# Mutating a minibinder against a Clp R domain protein

The target is a Clp R domain-containing protein from Streptosporangiaceae.

Target sequence: MLRGLIRRRKVLHRPLERLLTDRARKALEAAGREARILGDDHPTSRHLLAGLARRDDSVAVMVLTRLGVDAGRTRIRAPEADLRSIVGQARLQAAGLGHAYIGTEHLLLGLIRQEGPQALGVGLEETRTQVVAVLHGR

Starting binder sequence: MSEEEKELKEKFSKLRQKLVNNVKNPEEYPPLSEEEMAELKEVAKEIMEKMPDDKEISSDAQEFLDEEED

The predicted pose of the binder on its target:
Amino acid sequence: MLRGLIRRRKVLHRPLERLLTDRARKALEAAGREARILGDDHPTSRHLLAGLARRDDSVAVMVLTRLGVDAGRTRIRAPEADLRSIVGQARLQAAGLGHAYIGTEHLLLGLIRQEGPQALGVGLEETRTQVVAVLHGR
Amino acid sequence: MSEEEKELKEKFSKLRQKLVNNVKNPEEYPPLSEEEMAELKEVAKEIMEKMPDDKEISSDAQEFLDEEED
């Protein structure tokens, strides 16, 4: 209980650069590069999915694999959520899980929260359950 | 880096890879045992204490430190 409250306060209040795992930072950097290469105004959920799919050993991709979603072959057709809103939601998702960091799994949860279940064909609750399962080795 | 740090990195990477292998192919690779999962968490704590400046390994180790409600 007390440790979870401390971690929640930490992830809610610290600067993003201190919270991101190396994998999450690289996924966000890749999303930004993808948007620039494509000539898009700003990065969105579509670009983040591409950034997350770069590595098949991240928690996000492991979770998607368990849910039957091939991150590398899936495209979000009508992205409505920009990257900043997804990262903001990722912070809230990490806080809700009592995590003191923002990993690829939280970026994935933020993406699904902001786009809704139709974007990847998976709901927020089932994805969150798989995040916990993967991190516990289940 | 010291021999101890090298051993910690190798042990953590091996256990994490077992988790990845199970996700990718559960028919061939069993999940980590309770003992292996406990060892993964212990090595992750040591990495955070002894190697916080190795950003790649320490951020991977951090994934296993926030599971204190067991």
């Amino acid at each position: 209980m007390l440790r979870g409250l401390i971690r929640r306060r930490k992830v809610l209040h610290r600067p993003l650069e201190r919270l991101l795992t190396d994998r999450a930072r690289k996924a966000l950097e890749a999303a930004g590069r993808e948007a620039r290469i494509l000539g898009d105004d700003h990065p969105t959920s579509r670009h983040l999915l591409a950034g997350l799919a770069r590595r098949d050993d991240s928690v996000a991709v492991m979770v998607l694999t368990r849910l039957g979603v091939d991150a590398g072959r899936t495209r979000i057709r009508a992205p409505e959520a920009d990257l900043r809103s997804i990262v903001g939601q990722a912070r809230l998702q990490a806080a809700g899980l009592g995590h003191a960091y923002i990993g690829t799994e939280h970026l994935l949860l933020g993406l699904i929260r902001q786009e809704g279940p139709q974007a990847l064909g998976v709901g927020l609750e089932e994805t969150r359950t798989q995040v916990v399962a993967v991190l516990h080795g289940r | 880096m010291s021999e101890e740090e090298k051993e910690l990195k190798e042990k953590f990477s091996k256990l994490r890879q077992k988790l990845v292998n199970n996700v990718k192919n559960p028919e061939e690779y069993p999940p980590l045992s309770e003992e292996e999962m406990a060892e993964l968490k212990e090595v992750a704590k040591e990495i955070m204490e002894k190697m916080p400046d190795d950003k790649e390994i320490s951020s991977d180790a951090q994934e296993f430190l926030d599971e204190e409600e067991d």

Every structure and every effect on binding described here was predicted by computer, not measured.

(1) The first variant combined K24R and E68Y. Binder Lys24, in helix 1, formed a salt bridge with target Asp56, while Glu68, in the binder's tail, only grazed target Arg3 and Arg7. The pair was predicted to be very harmful, so the starting design remained the baseline. No reliable bound arrangement emerged. Arginine keeps the positive charge, so its different shape or the new tyrosine may have been responsible.

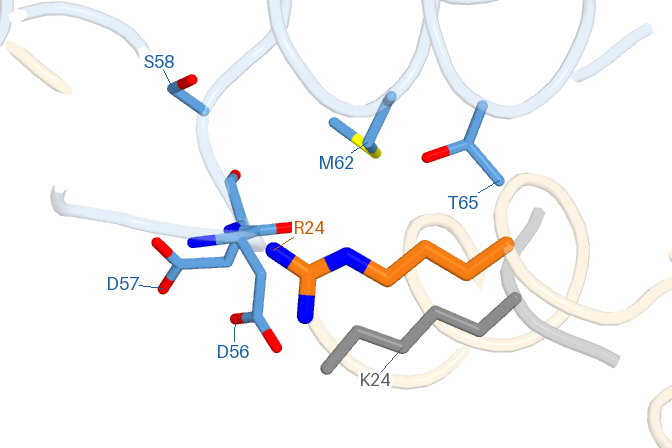
K24R near target Asp56 and Asp57, laid onto the earlier pose, with the old side chain gray, the new one orange and target residues blue. In every panel, a dashed line is a polar contact in that particular model; some don't hold up in repeat predictions, and the text doesn't count them.

(2) Next came M37I and E56T. Binder Met37, in helix 2, rested against target His136, and binder Glu56, in helix 3, sat near the similarly charged target Asp22. This variant was predicted to boost binding and became the baseline. Ile37 lay against target Gly137 and Arg138, and Thr56 hydrogen-bonded to Asp22. Binder Leu19 and Glu63 gained contacts with target Gly137 and Leu135, respectively, and binder Glu34 formed a salt bridge with Arg138. Relieved repulsion and a better fit at the target's C-terminus may both have contributed.

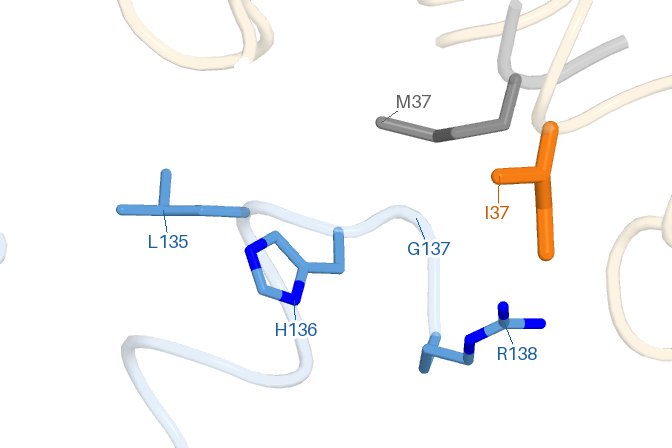
M37I beside target His136, Gly137 and Arg138.

(3) R16F and D60E changed two binder residues near target Arg23. Arg16, in helix 1, sat close to that like charge and hydrogen-bonded to the backbone of target Asp57, while Asp60, in helix 3, formed a salt bridge with Arg23. Predicted binding diminished sharply, and the pair was dropped. The binder could not be placed with confidence. Phenylalanine cannot supply that hydrogen bond, and the longer glutamate may have misaligned the bridge.

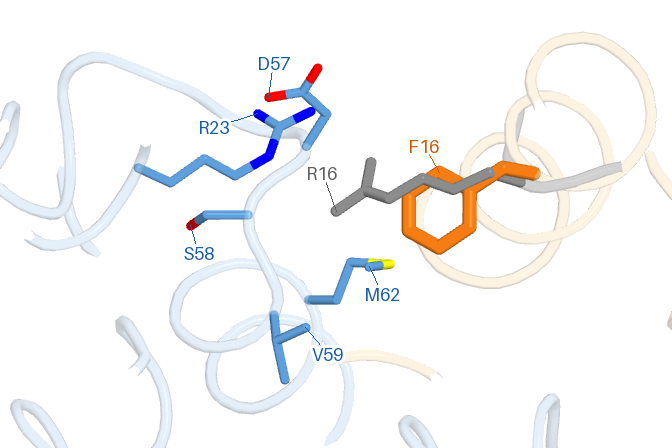
R16F near target Arg23 and Asp57.

(4) E63K and E67N replaced two acidic binder residues. Glu63, in helix 3, touched target Tyr101 and Leu135 near target Glu105; Glu67, in the tail, touched target His99 and formed a salt bridge with target Arg7. The combination was predicted to be strongly harmful and was not kept. No dependable complex resulted. Lysine might seem suited to Glu105, but losing the Arg7 bridge or putting lysine against nonpolar surfaces could have outweighed any attraction.

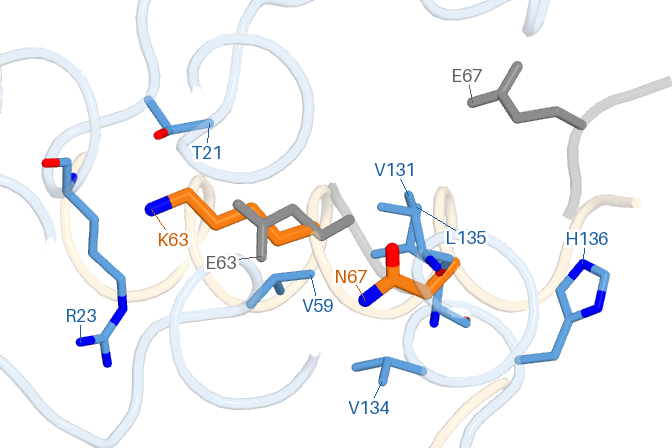
E63K and E67N with target Arg23, Leu135 and His136.

(5) R16Y alone replaced the binder arginine that bonded to the backbone of target Asp57. It was predicted to diminish binding greatly, so Arg16 stayed. The binder's placement became uncertain. Despite the nearby target Arg23, arginine apparently offered a reach and hydrogen-bonding geometry that a rigid ring could not match.

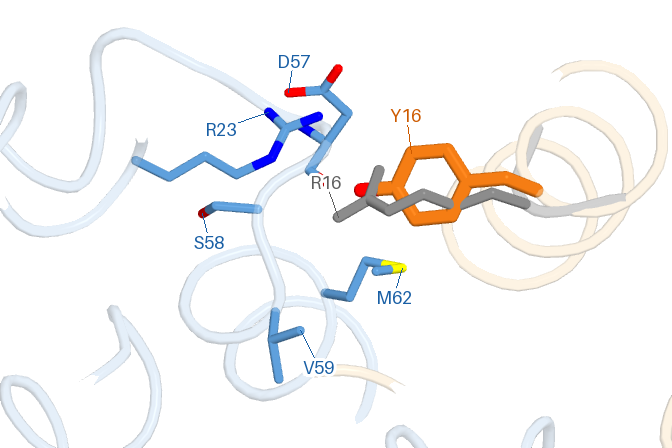
R16Y among target Arg23, Asp57 and Val59.

(6) V20W enlarged a residue in the binder's helix 1 that nestled against target Asp57 and Met62. The mutation was predicted to be very harmful and was discarded. There was no trustworthy pose to inspect, but tryptophan was probably too bulky for the space valine occupied.

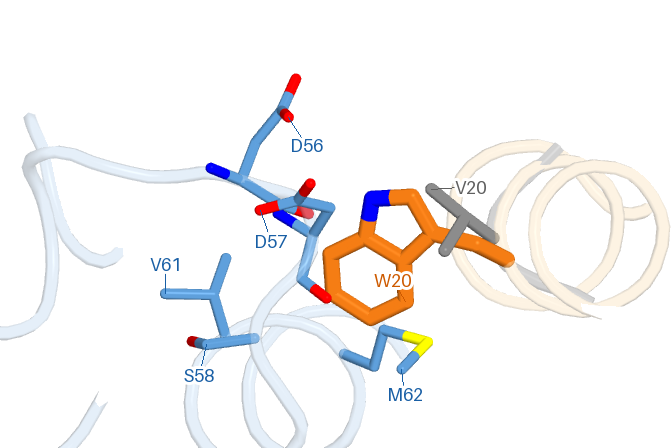
V20W next to target Asp57 and Met62.

(7) I37L was paired with E67K. Binder Ile37 contacted target Gly137 and Arg138, and binder Glu67 had its salt bridge to target Arg7 and contact with target His99. Together they were predicted to diminish binding severely, leaving the baseline unchanged. No clear binding mode was found. Lysine could have repelled Arg7, and leucine's different branching could have spoiled the fit.

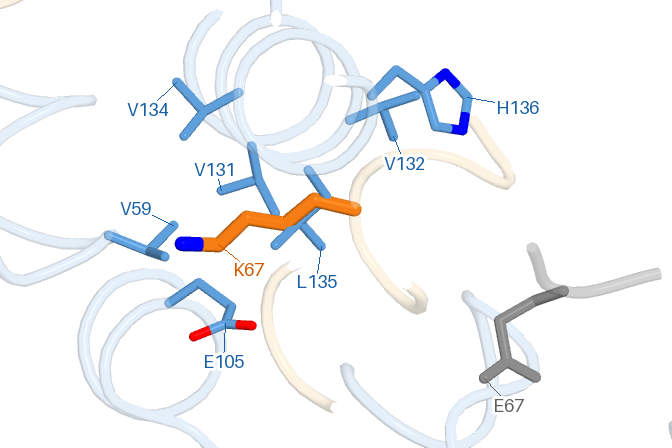
E67K with target Glu105, Leu135 and His136.

(8) F64L trimmed binder Phe64, which leaned on target Leu135 from helix 3. Predicted binding diminished steeply, and phenylalanine was retained. The variant had no convincing bound position. Since leucine is also hydrophobic, the ring's size or flat shape probably mattered, either against the target or in supporting the binder's own fold.

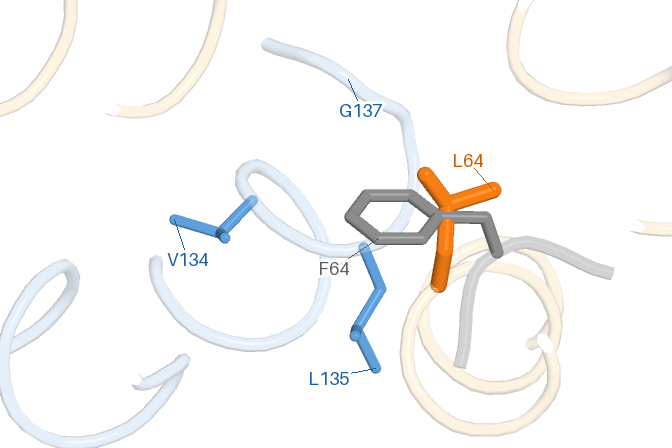
F64L beside target Val134 and Leu135.

(9) E34Y put an aromatic ring in the binder's helix 2, where Glu34 formed a salt bridge with target Arg138. It was predicted to be highly harmful and was set aside. The complex could not be modelled reliably. Tyrosine can stack against arginine, but that was apparently no substitute for an opposite charge.

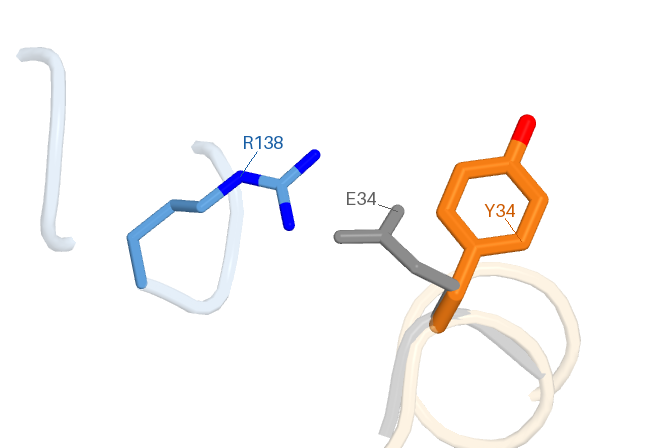
E34Y next to target Arg138.

(10) E63M removed the charge from binder Glu63, which lay against target Tyr101 and Leu135, close to target Glu105. This was predicted to be helpful, and it joined M37I and E56T in the baseline. Met63 kept both packing partners without the charge conflict, suggesting that a flexible, nonpolar chain suited this patch. Binder Arg16 gained a salt bridge with target Asp57, and binder Leu19 reached target Arg138. Meanwhile, the binder's tail lost contacts: Glu67 with target His99, Glu68 with target Arg3, and Asp70 with target Met1.

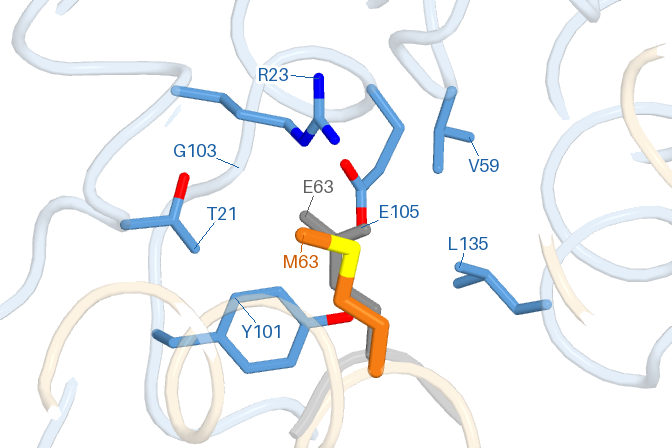
E63M among target Tyr101, Glu105 and Leu135.

(11) L19F and M63K followed. Binder Leu19, in helix 1, touched target Gly137 and Arg138, while binder Met63 touched target Tyr101 and Leu135. The variant was predicted to be very harmful and was dropped. Its placement was unresolved. As in variant 4, lysine may have been a poor match for a partly hydrophobic patch, but it was not tested alone, and phenylalanine could have crowded the target's C-terminus.

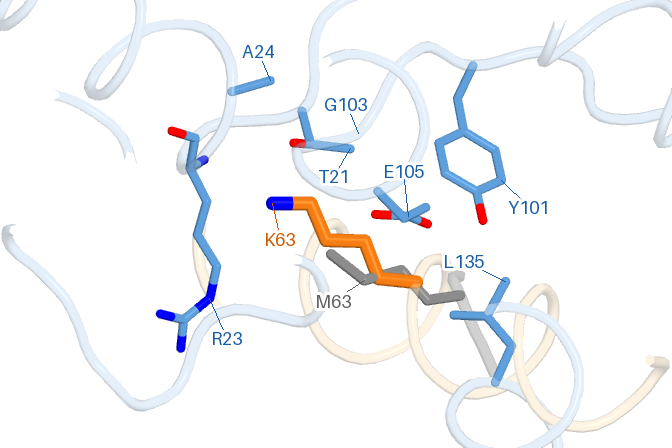
M63K near target Tyr101, Glu105 and Leu135.

(12) L19I and F64Y altered the binder's Leu19, against target Gly137 and Arg138, and its Phe64, against target Leu135. The pair was predicted to diminish binding, though less drastically than the earlier losses, and was not adopted. Ile19 touched target Met62 and Gly137 but no longer Arg138, Tyr64 still met Leu135, and binder Lys41 lost contact with target His136. A looser hold on the target's C-terminus may explain the decline, although neither mutation can be singled out.

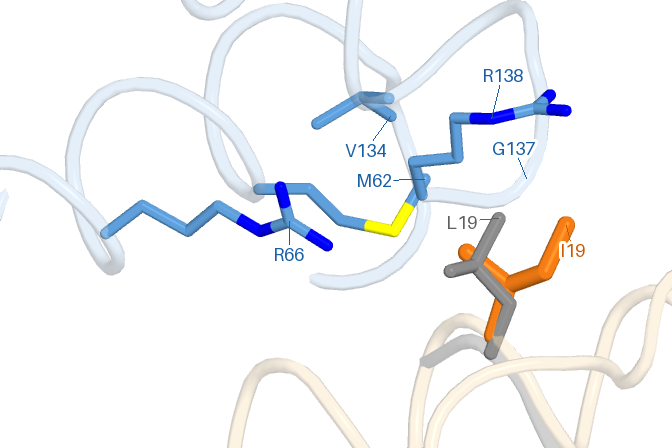
L19I with target Met62, Gly137 and Arg138.

(13) D60Y and M63L both fell in the binder's helix 3, where Asp60 paired with target Arg23 and Met63 contacted target Tyr101 and Leu135. They were predicted to be severely harmful, so neither was kept. No credible pose remained. Losing the salt bridge is a plausible cause, though branched leucine might also have fitted less well than methionine.

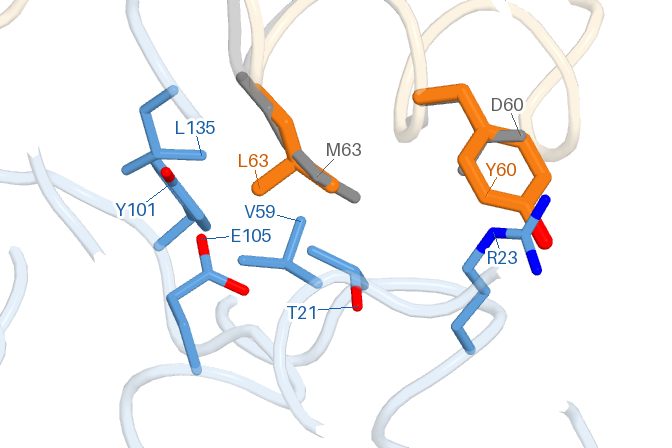
D60Y and M63L near target Arg23, Tyr101 and Leu135.

(14) N22F replaced binder Asn22, a helix 1 residue that only brushed target Arg66. Predicted binding was greatly diminished, and the baseline stood. The variant could not be positioned reliably, and asparagine's faint contact does not explain so large an effect.

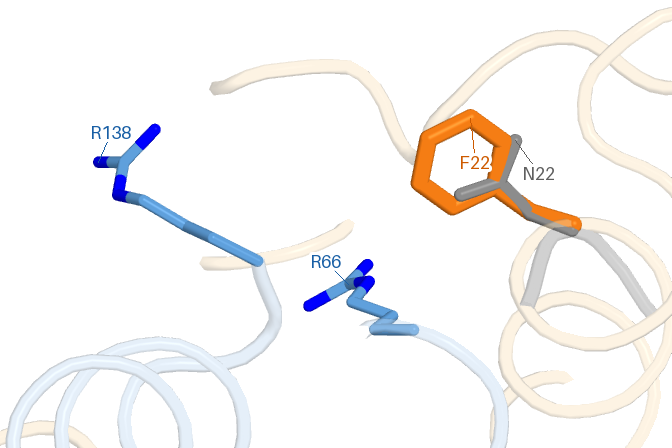
N22F beside target Arg66 and Arg138.

(15) R16K came with S59A. Binder Arg16 held target Asp57 through a salt bridge and a backbone hydrogen bond, and binder Ser59, in helix 3, bonded to the backbone of target Asp22. The variant was predicted to be strongly harmful and was discarded. Its interface was too uncertain to read. Lysine keeps the charge but lacks arginine's spread of hydrogen-bond donors, and alanine lacks serine's hydroxyl, so either backbone bond may have been lost.

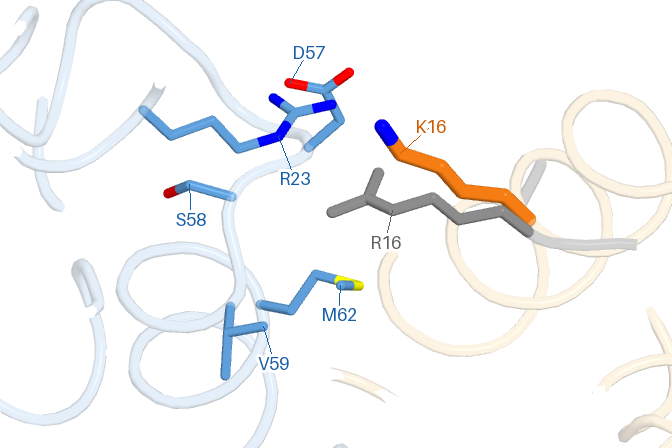
R16K with target Arg23 and Asp57.

(16) V20L and L32K changed binder Val20, against target Asp57 and Met62, and Leu32, a binder loop residue that skimmed target Gly137. They were predicted to diminish binding sharply and were not carried forward. No well-defined complex emerged. Together with V20W, this suggests limited room at position 20, although the new charge in the loop could also have been responsible.

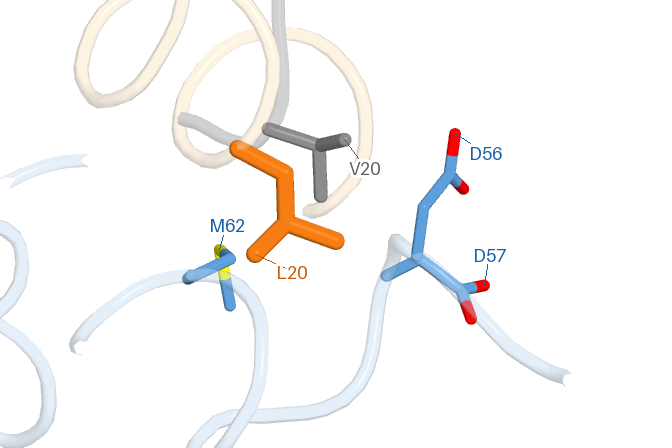
V20L next to target Asp57 and Met62.

(17) E69G and D70Q neutralized two side chains at the binder's tip. Glu69 had no lasting target contact, and Asp70 only grazed target Arg3. The pair was predicted to be harmless but offered no clear gain, so the baseline stayed. Neither new residue engaged the target consistently, suggesting that the tip contributed little.

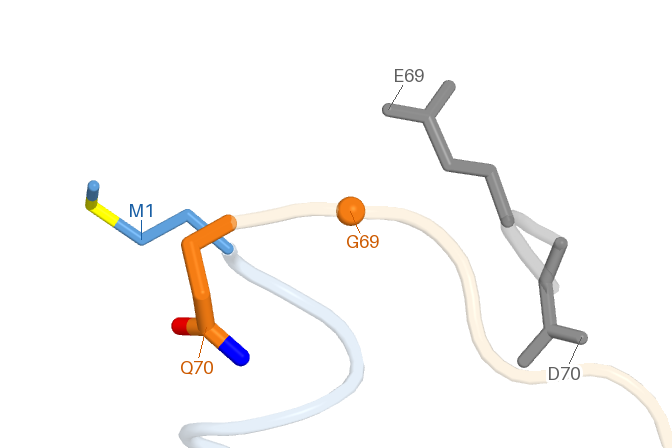
E69G and D70Q with target Met1, the old binder laid onto the new pose.

(18) F64Q put a polar side chain where binder Phe64 met target Leu135. It was predicted to be very harmful and was not kept. The bound arrangement was again uncertain. With leucine also faring badly, and tyrosine at least preserving the contact, this position appeared to favor an aromatic ring.

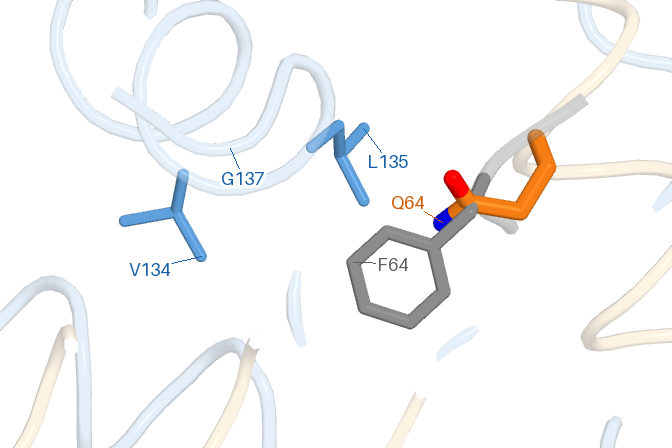
F64Q beside target Val134 and Leu135.

The best design overall was variant 10, carrying M37I, E56T and E63M. It was predicted to bind far better than the starting design, and its interface was modelled with confidence.

Final binder sequence: MSEEEKELKEKFSKLRQKLVNNVKNPEEYPPLSEEEIAELKEVAKEIMEKMPDDKTISSDAQMFLDEEED

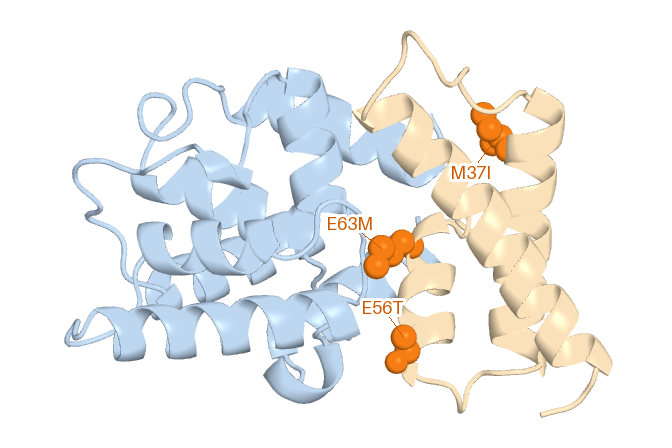
The final complex, with the target pale blue, the binder pale orange and the side chains changed by M37I, E56T and E63M as orange spheres.

For this target, the predictions favor hydrophobic binder residues along its C-terminal stretch: Leu19 and Ile37 against target Gly137 and Arg138, aromatic Phe64 against target Leu135, and uncharged Met63 against target Tyr101 and Leu135. On the binder's helix 1, they favor a compact Val20 against target Met62, which binder Val23 also touched but was never varied to test.

They also favor specific polar partners: binder Arg16 for target Asp57 and binder Glu34 for target Arg138, each supported by a single mutation. Binder Lys24, Ser59 and Asp60, which met target Asp56, the Asp22 backbone and Arg23, respectively, look worth keeping too, though they were changed only in double mutants.

The predictions argue against acidic side chains facing target Asp22 or Glu105, bulky rings at binder positions 16, 20, 22 and 34, and, less certainly, lysine at binder position 63. Even conservative swaps at the interface deserve caution: apart from the helpful mutations, only those at the tip of the tail came without a predicted cost.